Mutations in a minibinder against the RteC protein

The target was the RteC protein from Bacteroidales, with the sequence: MNHIHQISEDLNTLIQEKELEISDVIKDVPQIVLLLEEGFLKLKKEVSAYTFPSKLEEIRFFKETKPKLFSKLIYLRKIYQIELNLPVSNYSTVQSYFEKEHDHINLFCSKNADFIQYYRSGKTILDEYYFLRGRNEMELNLESFYFERDPLFSTNFDFKVAKLLANDMLAAYLNCRLLNLKHQFDNNQTLGLFSKEKWTDKKVALVELIYSIHSAESVNSGNIELKTLASLFEKMFNVDLSDLYHVYLEIRGRKGDRTVYLNKLINALINRMNEADSK

The starting binder was: GEREKKLKEFQKLQEKAFKLFMKSFFKAQKFISSTFGNSGESKKLVDKVFEPVTPIIYGALLKAREAIL

Predicted structure:
């Protein structure tokens, strides 16, 4: 007991110290994840060979000790993934990105509502079923690759507790990010950094225009990347152009007129001039 | 121009304020993580924790904003 407890306590202390120094998730989190993974490999080796003094002590480890530590690993890996995949886009798109991650949390909660109620209410009647090793249960193989789990270092529900605790931390993280995103948007709006103007024609029309401007080399004598030019239009009209190339392929693949919007612009401008001339 | 230069300086301050905001979150994380997975409860807790520190963290940013306006 002392050796397993000491390993768990040392790992918890180390991770807590490292977490206090996080200011940039992409920069700071990978080293913490590596420390957690190394510590879990050591803990797994010791626990796999260990006979607990009682069922109660085994339940305490798999219901509380392991999930508390494992939830940190799940959480930190998830926020790293979230920041790495963060779209470089307007406020509305980034807000939706974070809200989609909240939806995943809500889905987990709805699918596991009965177990979450059991766990959070402090019930123990099913703990020998849920948190002892070697309780062979065919219904618990519903997840892909469950046979790759180490039966000497896992129980039926220890991972689900870890996931629940990780989701609590993740919900707080996402709300923190949304709060900061709102502060950034409000400040930039006050300074006029984001336009309130909206593109009201079809997105495909805007893509046609952007590609035309780029091909004509009208910006910086052609010394501008297409993605950079598209980003300027995203900011000007509050539109998501992350699918720019796909939409362009749609235009190029048209069997009919490939320049429908440009022709509309030509006709509109000529009509405006003709009306002025007839007066 | 002068406005573009001030806006670039503002954006640098905004980035610095973000880093301080996130550092504050991770320092307070253990008190925040007591929230259930319910997004409504987590949002209320984050708002309560960060409402009083927002002026402190963003003070220089707000001052730089005033200089631009």
């Amino acid at each position: 007991m002392n050796h397993i407890h000491q390993i768990s306590e040392d790992l918890n202390t180390l991770i807590q110290e490292k977490e206090l120094e996080i200011s940039d998730v992409i920069k700071d989190v990978p080293q913490i994840v590596l420390l957690l993974e190394e510590g879990f490999l050591k803990l797994k080796k010791e626990v796999s060979a260990y006979t607990f003094p009682s069922k109660l002590e085994e339940i305490r480890f798999f219901k509380e000790t392991k999930p508390k530590l494992f939830s940190k690993l799940i959480y930190l890996r998830k926020i790293y993934q979230i920041e790495l995949n963060l779209p470089v886009s307007n406020y509305s798109t980034v807000q939706s990105y974070f809200e989609k991650e909240h939806d995943h949390i809500n889905l987990f909660c709805s699918k596991n509502a009965d177990f979450i109620q059991y766990y959070r209410s402090g019930k123990t009647i099913l703990d020998e079923y849920y948190f002892l090793r070697g309780r062979n249960e065919m219904e618990l193989n519903l997840e892909s690759f469950y046979f790759e789990r180490d039966p000497l270092f896992s129980t039926n529900f220890d991972f689900k507790v870890a996931k629940l605790l990780a989701n609590d931390m993740l919900a707080a993280y996402l709300n923190c990010r949304l709060l900061n995103l709102k502060h950034q948007f409000d400040n930039n709006q006050t300074l006029g950094l984001f336009s309130k103007e909206k593109w009201t024609d079809k997105k495909v029309a805007l893509v046609e225009l952007i590609y035309s401007i780029h091909s004509a080399e009208s910006v910086n004598s052609g010394n501008i990347e297409l993605k950079t030019l598209a980003s300027l239009f995203e900011k000007m009209f509050n539109v998501d152009l992350s699918d720019l190339y796909h939409v362009y392929l749609e235009i190029r693949g048209r069997k009919g007129d490939r320049t429908v919007y440009l022709n509309k612009l030509i006709n509109a401008l000529i009509n405006r001039m003709n009306e002025a001339d007839s007066k | 121009g002068e406005r573009e230069k001030k806006l670039k300086e503002f954006q640098k301050l905004q980035e610095k304020a973000f880093k301080l905001f996130m550092k504050s979150f991770f320092k307070a994380q253990k008190f925040i993580s007591s929230t259930f997975g319910n997004s409504g409860e987590s949002k209320k807790l984050v708002d309560k924790v960060f409402e009083p520190v927002t002026p402190i963290i963003y003070g220089a940013l707000l001052k730089a904003r005033e200089a631009i306006l």

Nothing here was measured; every structure and outcome is a computed prediction.

The first mutant combined Lys23Trp, Lys43Ile and Leu69Thr, and predicted binding suffered badly. In the starting binder, Lys23 on the first helix lay against target Ser23, the terminal Leu69 met target Thr190 and Leu191, and Lys43 on the second helix had no lasting partner. The mutant could not be placed reliably on the target, and no single mutation could be blamed.

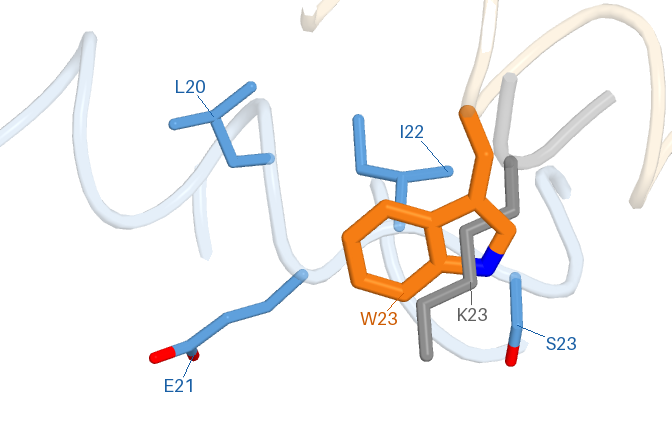
Lys23Trp beside target Leu20, Glu21, Ile22 and Ser23, with the old side chain gray, the new one orange and target residues blue. Each close-up shows one of several predicted models, with close polar atoms joined by dashes; some don't hold up in repeat predictions, and the text doesn't count them.

Ser34Asn amounted to a predicted setback. Binder Ser34, in the first helix, made no consistent contact with the target, and the mutant's binding position was uncertain. The contacts did not explain the decline.

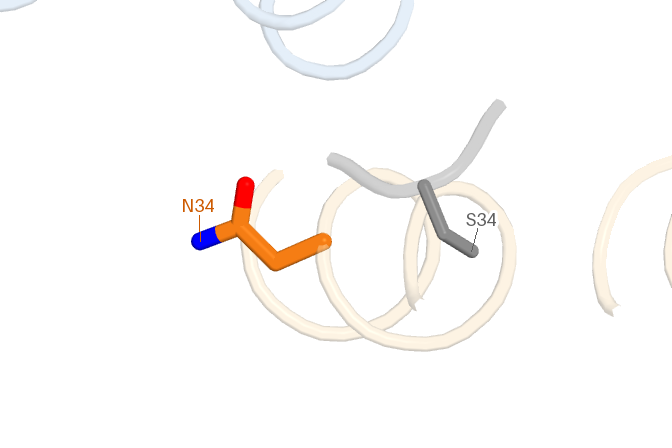
Ser34Asn overlaid on the starting pose, with no target residue near enough to draw.

The binder carrying Gly40Pro fell far short of the running best in predicted binding. Its Gly40 sat at the start of the second helix without a regular target partner, and the mutant gave no trustworthy complex. Proline restricts the backbone much more than glycine does, which may have mattered in this particular sequence.

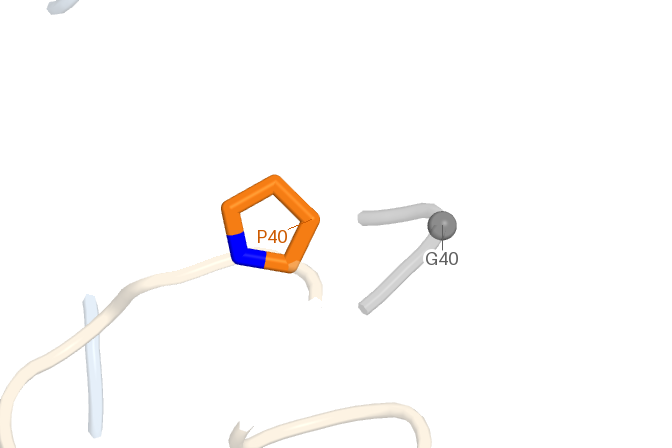
Gly40Pro overlaid on the starting pose, with no target residue within drawing distance.

With Arg65Ala applied, predicted binding was greatly enhanced, and this mutant became the running best. Late in the second helix, binder Arg65 had hydrogen-bonded to target Asn187 and leaned on Thr190 and Leu191; alanine kept only the Leu191 contact. Binder Pro55 now met target His183, while binder Tyr58 settled against target Asn180 and hydrogen-bonded to Gln184. Binder Leu7 and Ile68 lost target Leu191, and binder Phe10 lost target Asn187. Removing the long arginine may have let the middle of the second helix seat better.

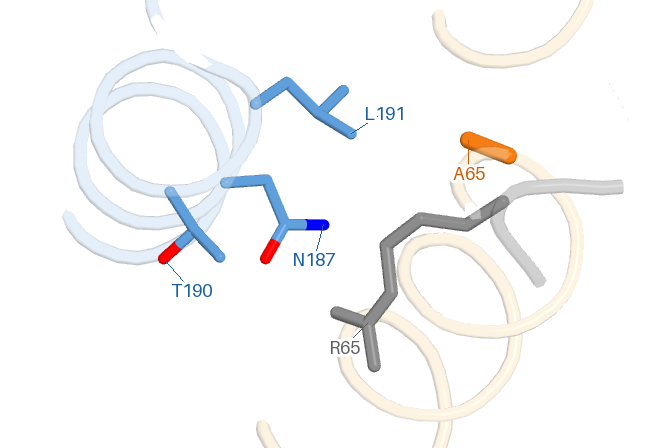
Arg65Ala beside target Asn187, Thr190 and Leu191.

When Arg3Met, Tyr58Gly and Leu69Phe were added, modelled binding suffered severely. Binder Tyr58 had rested on target Asn180, His183 and Gln184, hydrogen-bonding to the asparagine and glutamine; glycine retained only a backbone hydrogen bond to target Asn187. Binder Met3 lost the arginine's contact with target Phe194, and binder Phe69 found no stable partner, although binder Lys19 reached target Ser23. Losing the ring, in exchange for a residue that tends to loosen helices, was a plausible cause but was not tested alone.

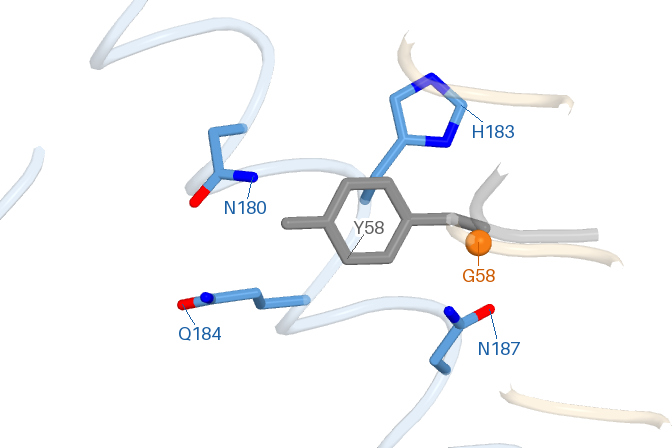
Tyr58Gly beside target Asn180, His183, Gln184 and Asn187.

Taken together, Phe21Asp, Lys43Val and Glu66Lys were a large predicted setback. In the binder's first helix, Phe21 had covered target Cys176 and Asn180. In its second, Lys43 had no persistent contact and Glu66 only grazed target Thr190 and Leu191. Without a dependable model of the new complex, the loss could not be traced to any one position.

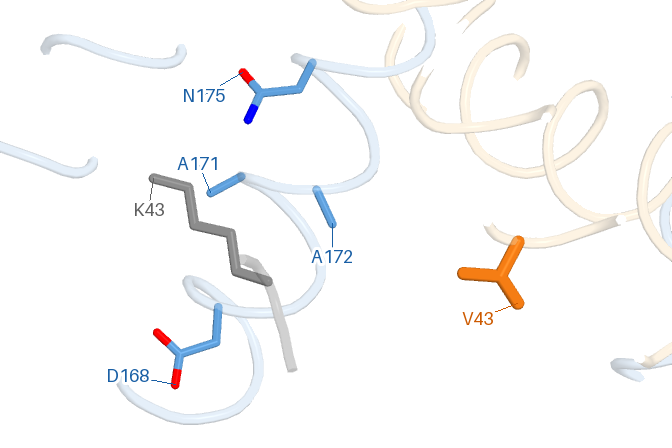
Lys43Val overlaid on the earlier pose, near target Asp168, Ala171, Ala172 and Asn175.

The binder carrying Phe10Met underperformed the running best in computed binding. Its first-helix Phe10 had rested on target Leu191, whereas methionine met Leu193 instead. Binder Tyr58 also gained packing against target Asn187. The flexible chain may have suited this hydrophobic patch less well than the ring, though that did not make the ring indispensable.

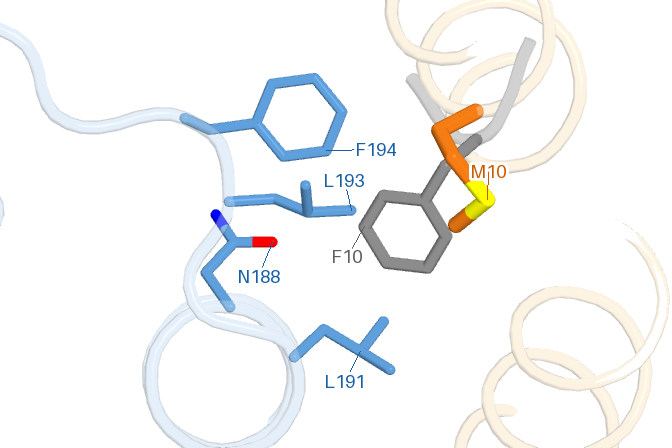
Phe10Met beside target Asn188, Leu191, Leu193 and Phe194.

With Phe25Met applied, expected binding was sharply reduced. Binder Phe25, in the first helix, had lain across target Ala172, Tyr173 and Cys176, and the mutant had no convincing placement. Because this mutation came alone, it suggested that the patch favored a broad, rigid, nonpolar side chain, and that hydrophobicity by itself was insufficient.

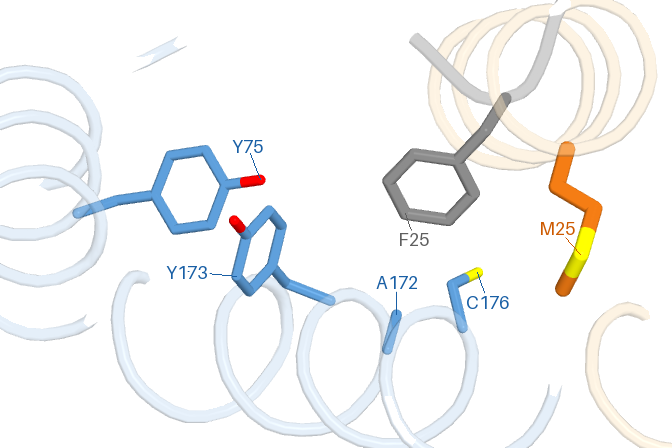
Phe25Met beside target Tyr75, Ala172, Tyr173 and Cys176.

As for Lys43Tyr, Asp47Arg and Tyr58Arg, all in the second helix, predicted binding suffered heavily. Binder Tyr43 reached target Asp168 and Met169, while position 47 stayed unengaged. Binder Arg58 met target His183 and hydrogen-bonded to Asn187, but gave up the tyrosine's bonds to Asn180 and Gln184. Binder Pro55 and Leu62 also lost target His183 and Thr190, respectively. Disruption around position 58 may have outweighed gains elsewhere, which included a backbone hydrogen bond from binder Gly40 to target Asp168.

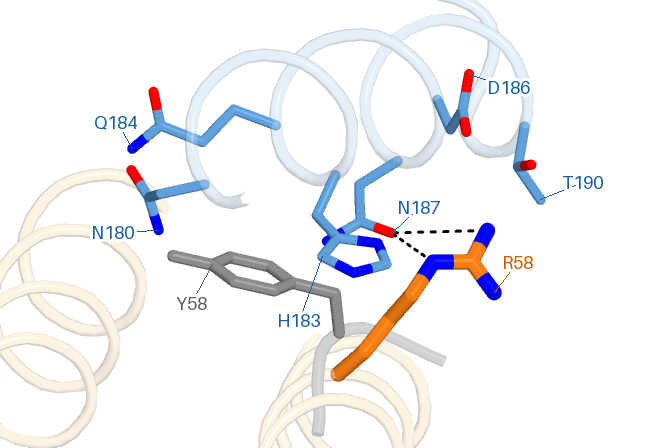
Tyr58Arg among target Asn180, His183, Gln184 and Asn187.

The combination of Gln14His, Leu62Gln and Leu69Trp was a major setback in the predictions. Binder His14, in the first helix, hydrogen-bonded to target Gln184, and binder Trp69 reached target Phe194. However, binder Leu62 had sat against target Thr190 and Leu191, and the polar glutamine merely brushed Asn187 and Thr190. Binder Tyr58 also lost its hydrogen bonds to target Gln184 and Asn187. The new contacts apparently could not repay a looser fit along the second helix.

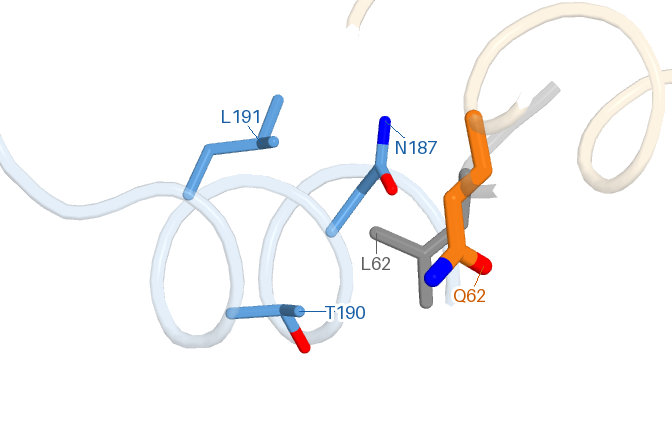
Leu62Gln beside target Asn187, Thr190 and Leu191.

The mutant carrying Phe25His, Lys43Val and Asp47Asn trailed the running best by a wide margin in modelled binding. Binder His25 still touched target Ala172, Tyr173 and Cys176, although binder Met22 lost Cys176. Binder Val43 gained target Asp168 and Ala172, and binder Asn47 skimmed target Ala172 and Asn175. A more polar ring on a largely nonpolar patch was the likeliest problem, consistent with the sensitivity seen in Phe25Met. Keeping the same neighbors need not mean keeping equally favorable interactions.

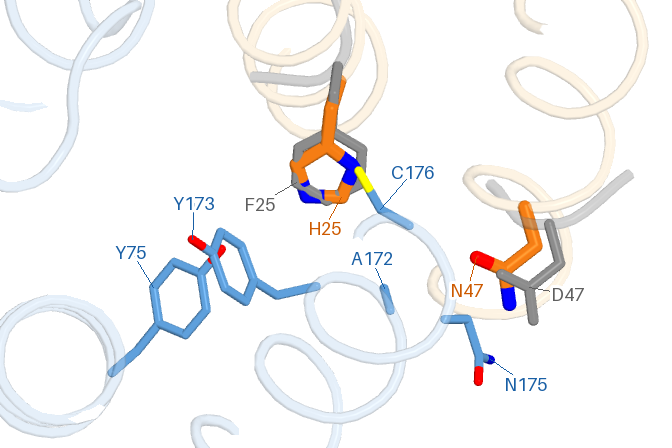
Phe25His and Asp47Asn near target Tyr75, Ala172, Tyr173, Asn175 and Cys176.

With Arg3His, Phe21Tyr and Phe26Leu applied to the first helix, predicted binding was greatly reduced. Binder Phe26 had nestled among target Ile22, Val25, Ile79 and Tyr173. Binder Phe21 had met target Cys176 and Asn180, and binder Arg3 had met target Phe194. Leucine may have underfilled the hydrophobic pocket, but the accompanying mutations and an unreliable modelled complex left that open.

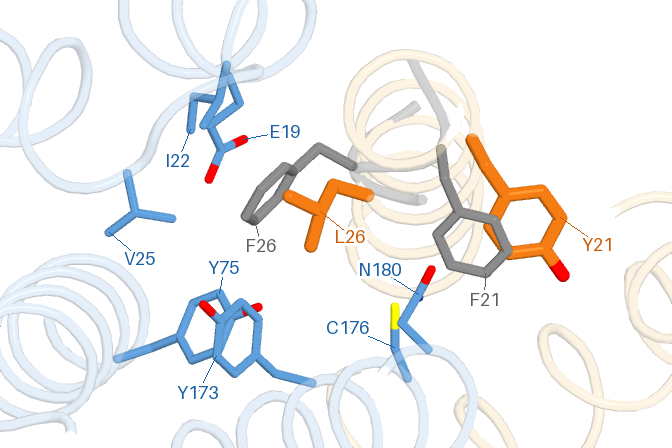
Phe26Leu and Phe21Tyr overlaid on the earlier pose, near target Ile22, Val25, Tyr173, Cys176 and Asn180.

In the case of Lys30Ser, Ser33Phe and Lys43Val, predicted binding improved greatly, and all three joined Arg65Ala in the running best. In the first helix, binder Ser30 traded the lysine's packing on target Gln16 and Leu20 for a hydrogen bond to Glu19. Previously idle positions also engaged: binder Phe33 lay on target Asp168 and Met169, and binder Val43 on target Asp168, Ala171 and Ala172. Binder Met22 gained target Ser23, while binder Tyr58 gained packing on target Asn187 but lost its bond to Gln184.

The new nonpolar side chains probably extended the interface along the target helix. Valine could not take the credit alone, since Lys43Val had also appeared in two much poorer mutants.

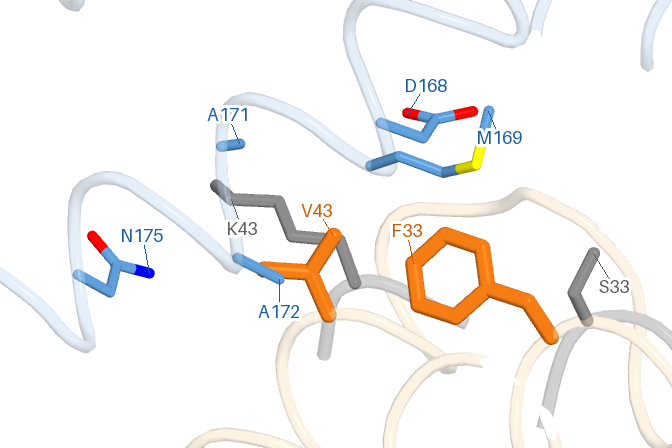
Lys43Val and Ser33Phe near target Asp168, Met169, Ala171, Ala172 and Asn175.

Together, Phe10Ile, Phe21Asp and Gly40Pro were a predicted improvement and were carried forward. Binder Ile10 gave up target Leu191 and only grazed Leu193. Binder Asp21 replaced the ring's packing with a hydrogen bond to target Asn180, whose amide can donate to a carboxylate. Binder Pro40 met target Arg120, where glycine had only brushed Asp168. Binder Gln14, Phe50 and Leu69 also gained contacts with target Asn188, Cys176 and Leu191, respectively.

Gly40Pro had fared badly alone, as had Phe21Asp in another combination. Perhaps binder Phe33 and Val43 now held the turn between the helices in a way that accommodated proline, but no mutant isolated that effect.

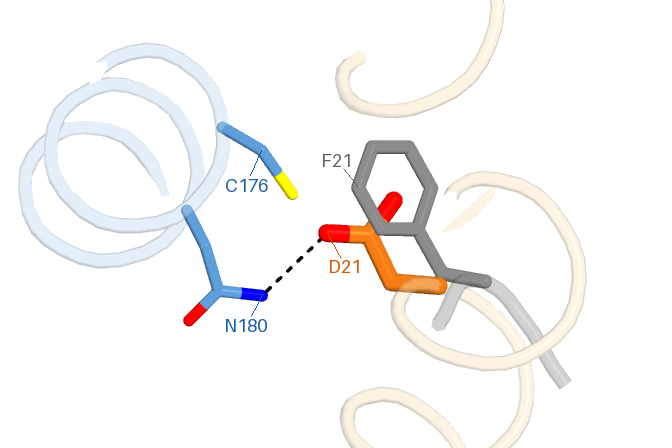
Phe21Asp beside target Cys176 and Asn180.

The binder carrying Asn38Ser, Asp47Asn and Glu66Lys roughly matched the running best in predicted binding and was not kept. In the binder's connecting loop, Ser38 preserved the hydrogen bond to the backbone of target Leu165 and exchanged packing on Asp168 for a hydrogen bond. Binder Asn47 bonded to target Asn175 as aspartate had, and binder position 66 remained peripheral. Although binder Phe33 lost target Ala172, the largely preserved contacts fitted a neutral result.

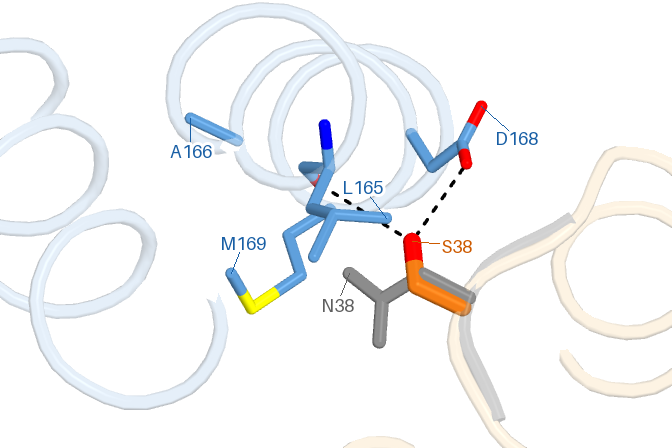
Asn38Ser beside target Leu165, Ala166, Asp168 and Met169.

The best design overall carried Phe10Ile, Phe21Asp, Lys30Ser, Ser33Phe, Gly40Pro, Lys43Val and Arg65Ala. Its complex was modelled with confidence, and its predicted binding was far better than that of the starting binder.

Its sequence was: GEREKKLKEIQKLQEKAFKLDMKSFFKAQSFIFSTFGNSPESVKLVDKVFEPVTPIIYGALLKAAEAIL

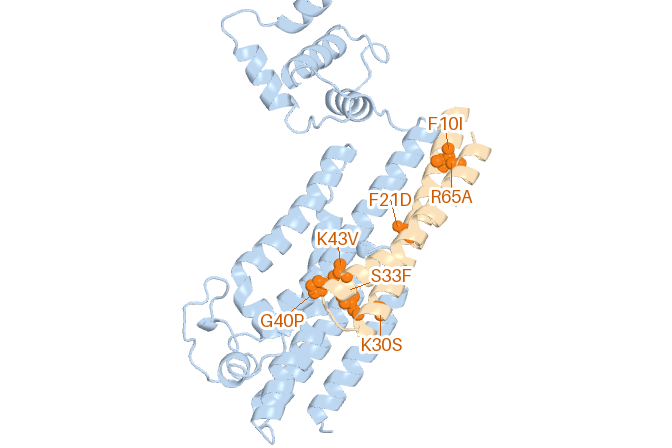
The whole final complex, with the target pale blue, the binder pale orange and side chains that differ from the start as orange spheres.

The predictions favored a hydrophobic center on the binder: Phe25 against target Ala172, Tyr173 and Cys176, and Phe26 among target Ile22, Val25, Ile79 and Tyr173, supported by binder Met22, Val46 and Phe50. On one side, they favored binder Phe33 and Val43 over target Asp168 to Ala172, as a set with the small, polar binder Ser30 facing target Glu19. On the other, they favored a ring able to hydrogen-bond at binder position 58, a nonpolar leucine at 62 and a small alanine at 65, following the target helix from Asn180 to Leu191.

The clearest things to avoid in the binder were methionine at 25 and the long arginine at 65, with smaller predicted penalties for methionine at 10 and asparagine at 34. Histidine at 25, leucine at 26, glycine or arginine at 58 and glutamine at 62 were also suspect, though seen only in combinations. Binder Asp21 and Pro40 were favored only together with Ile10, after the interface had been extended, so the predictions supported them in that context alone.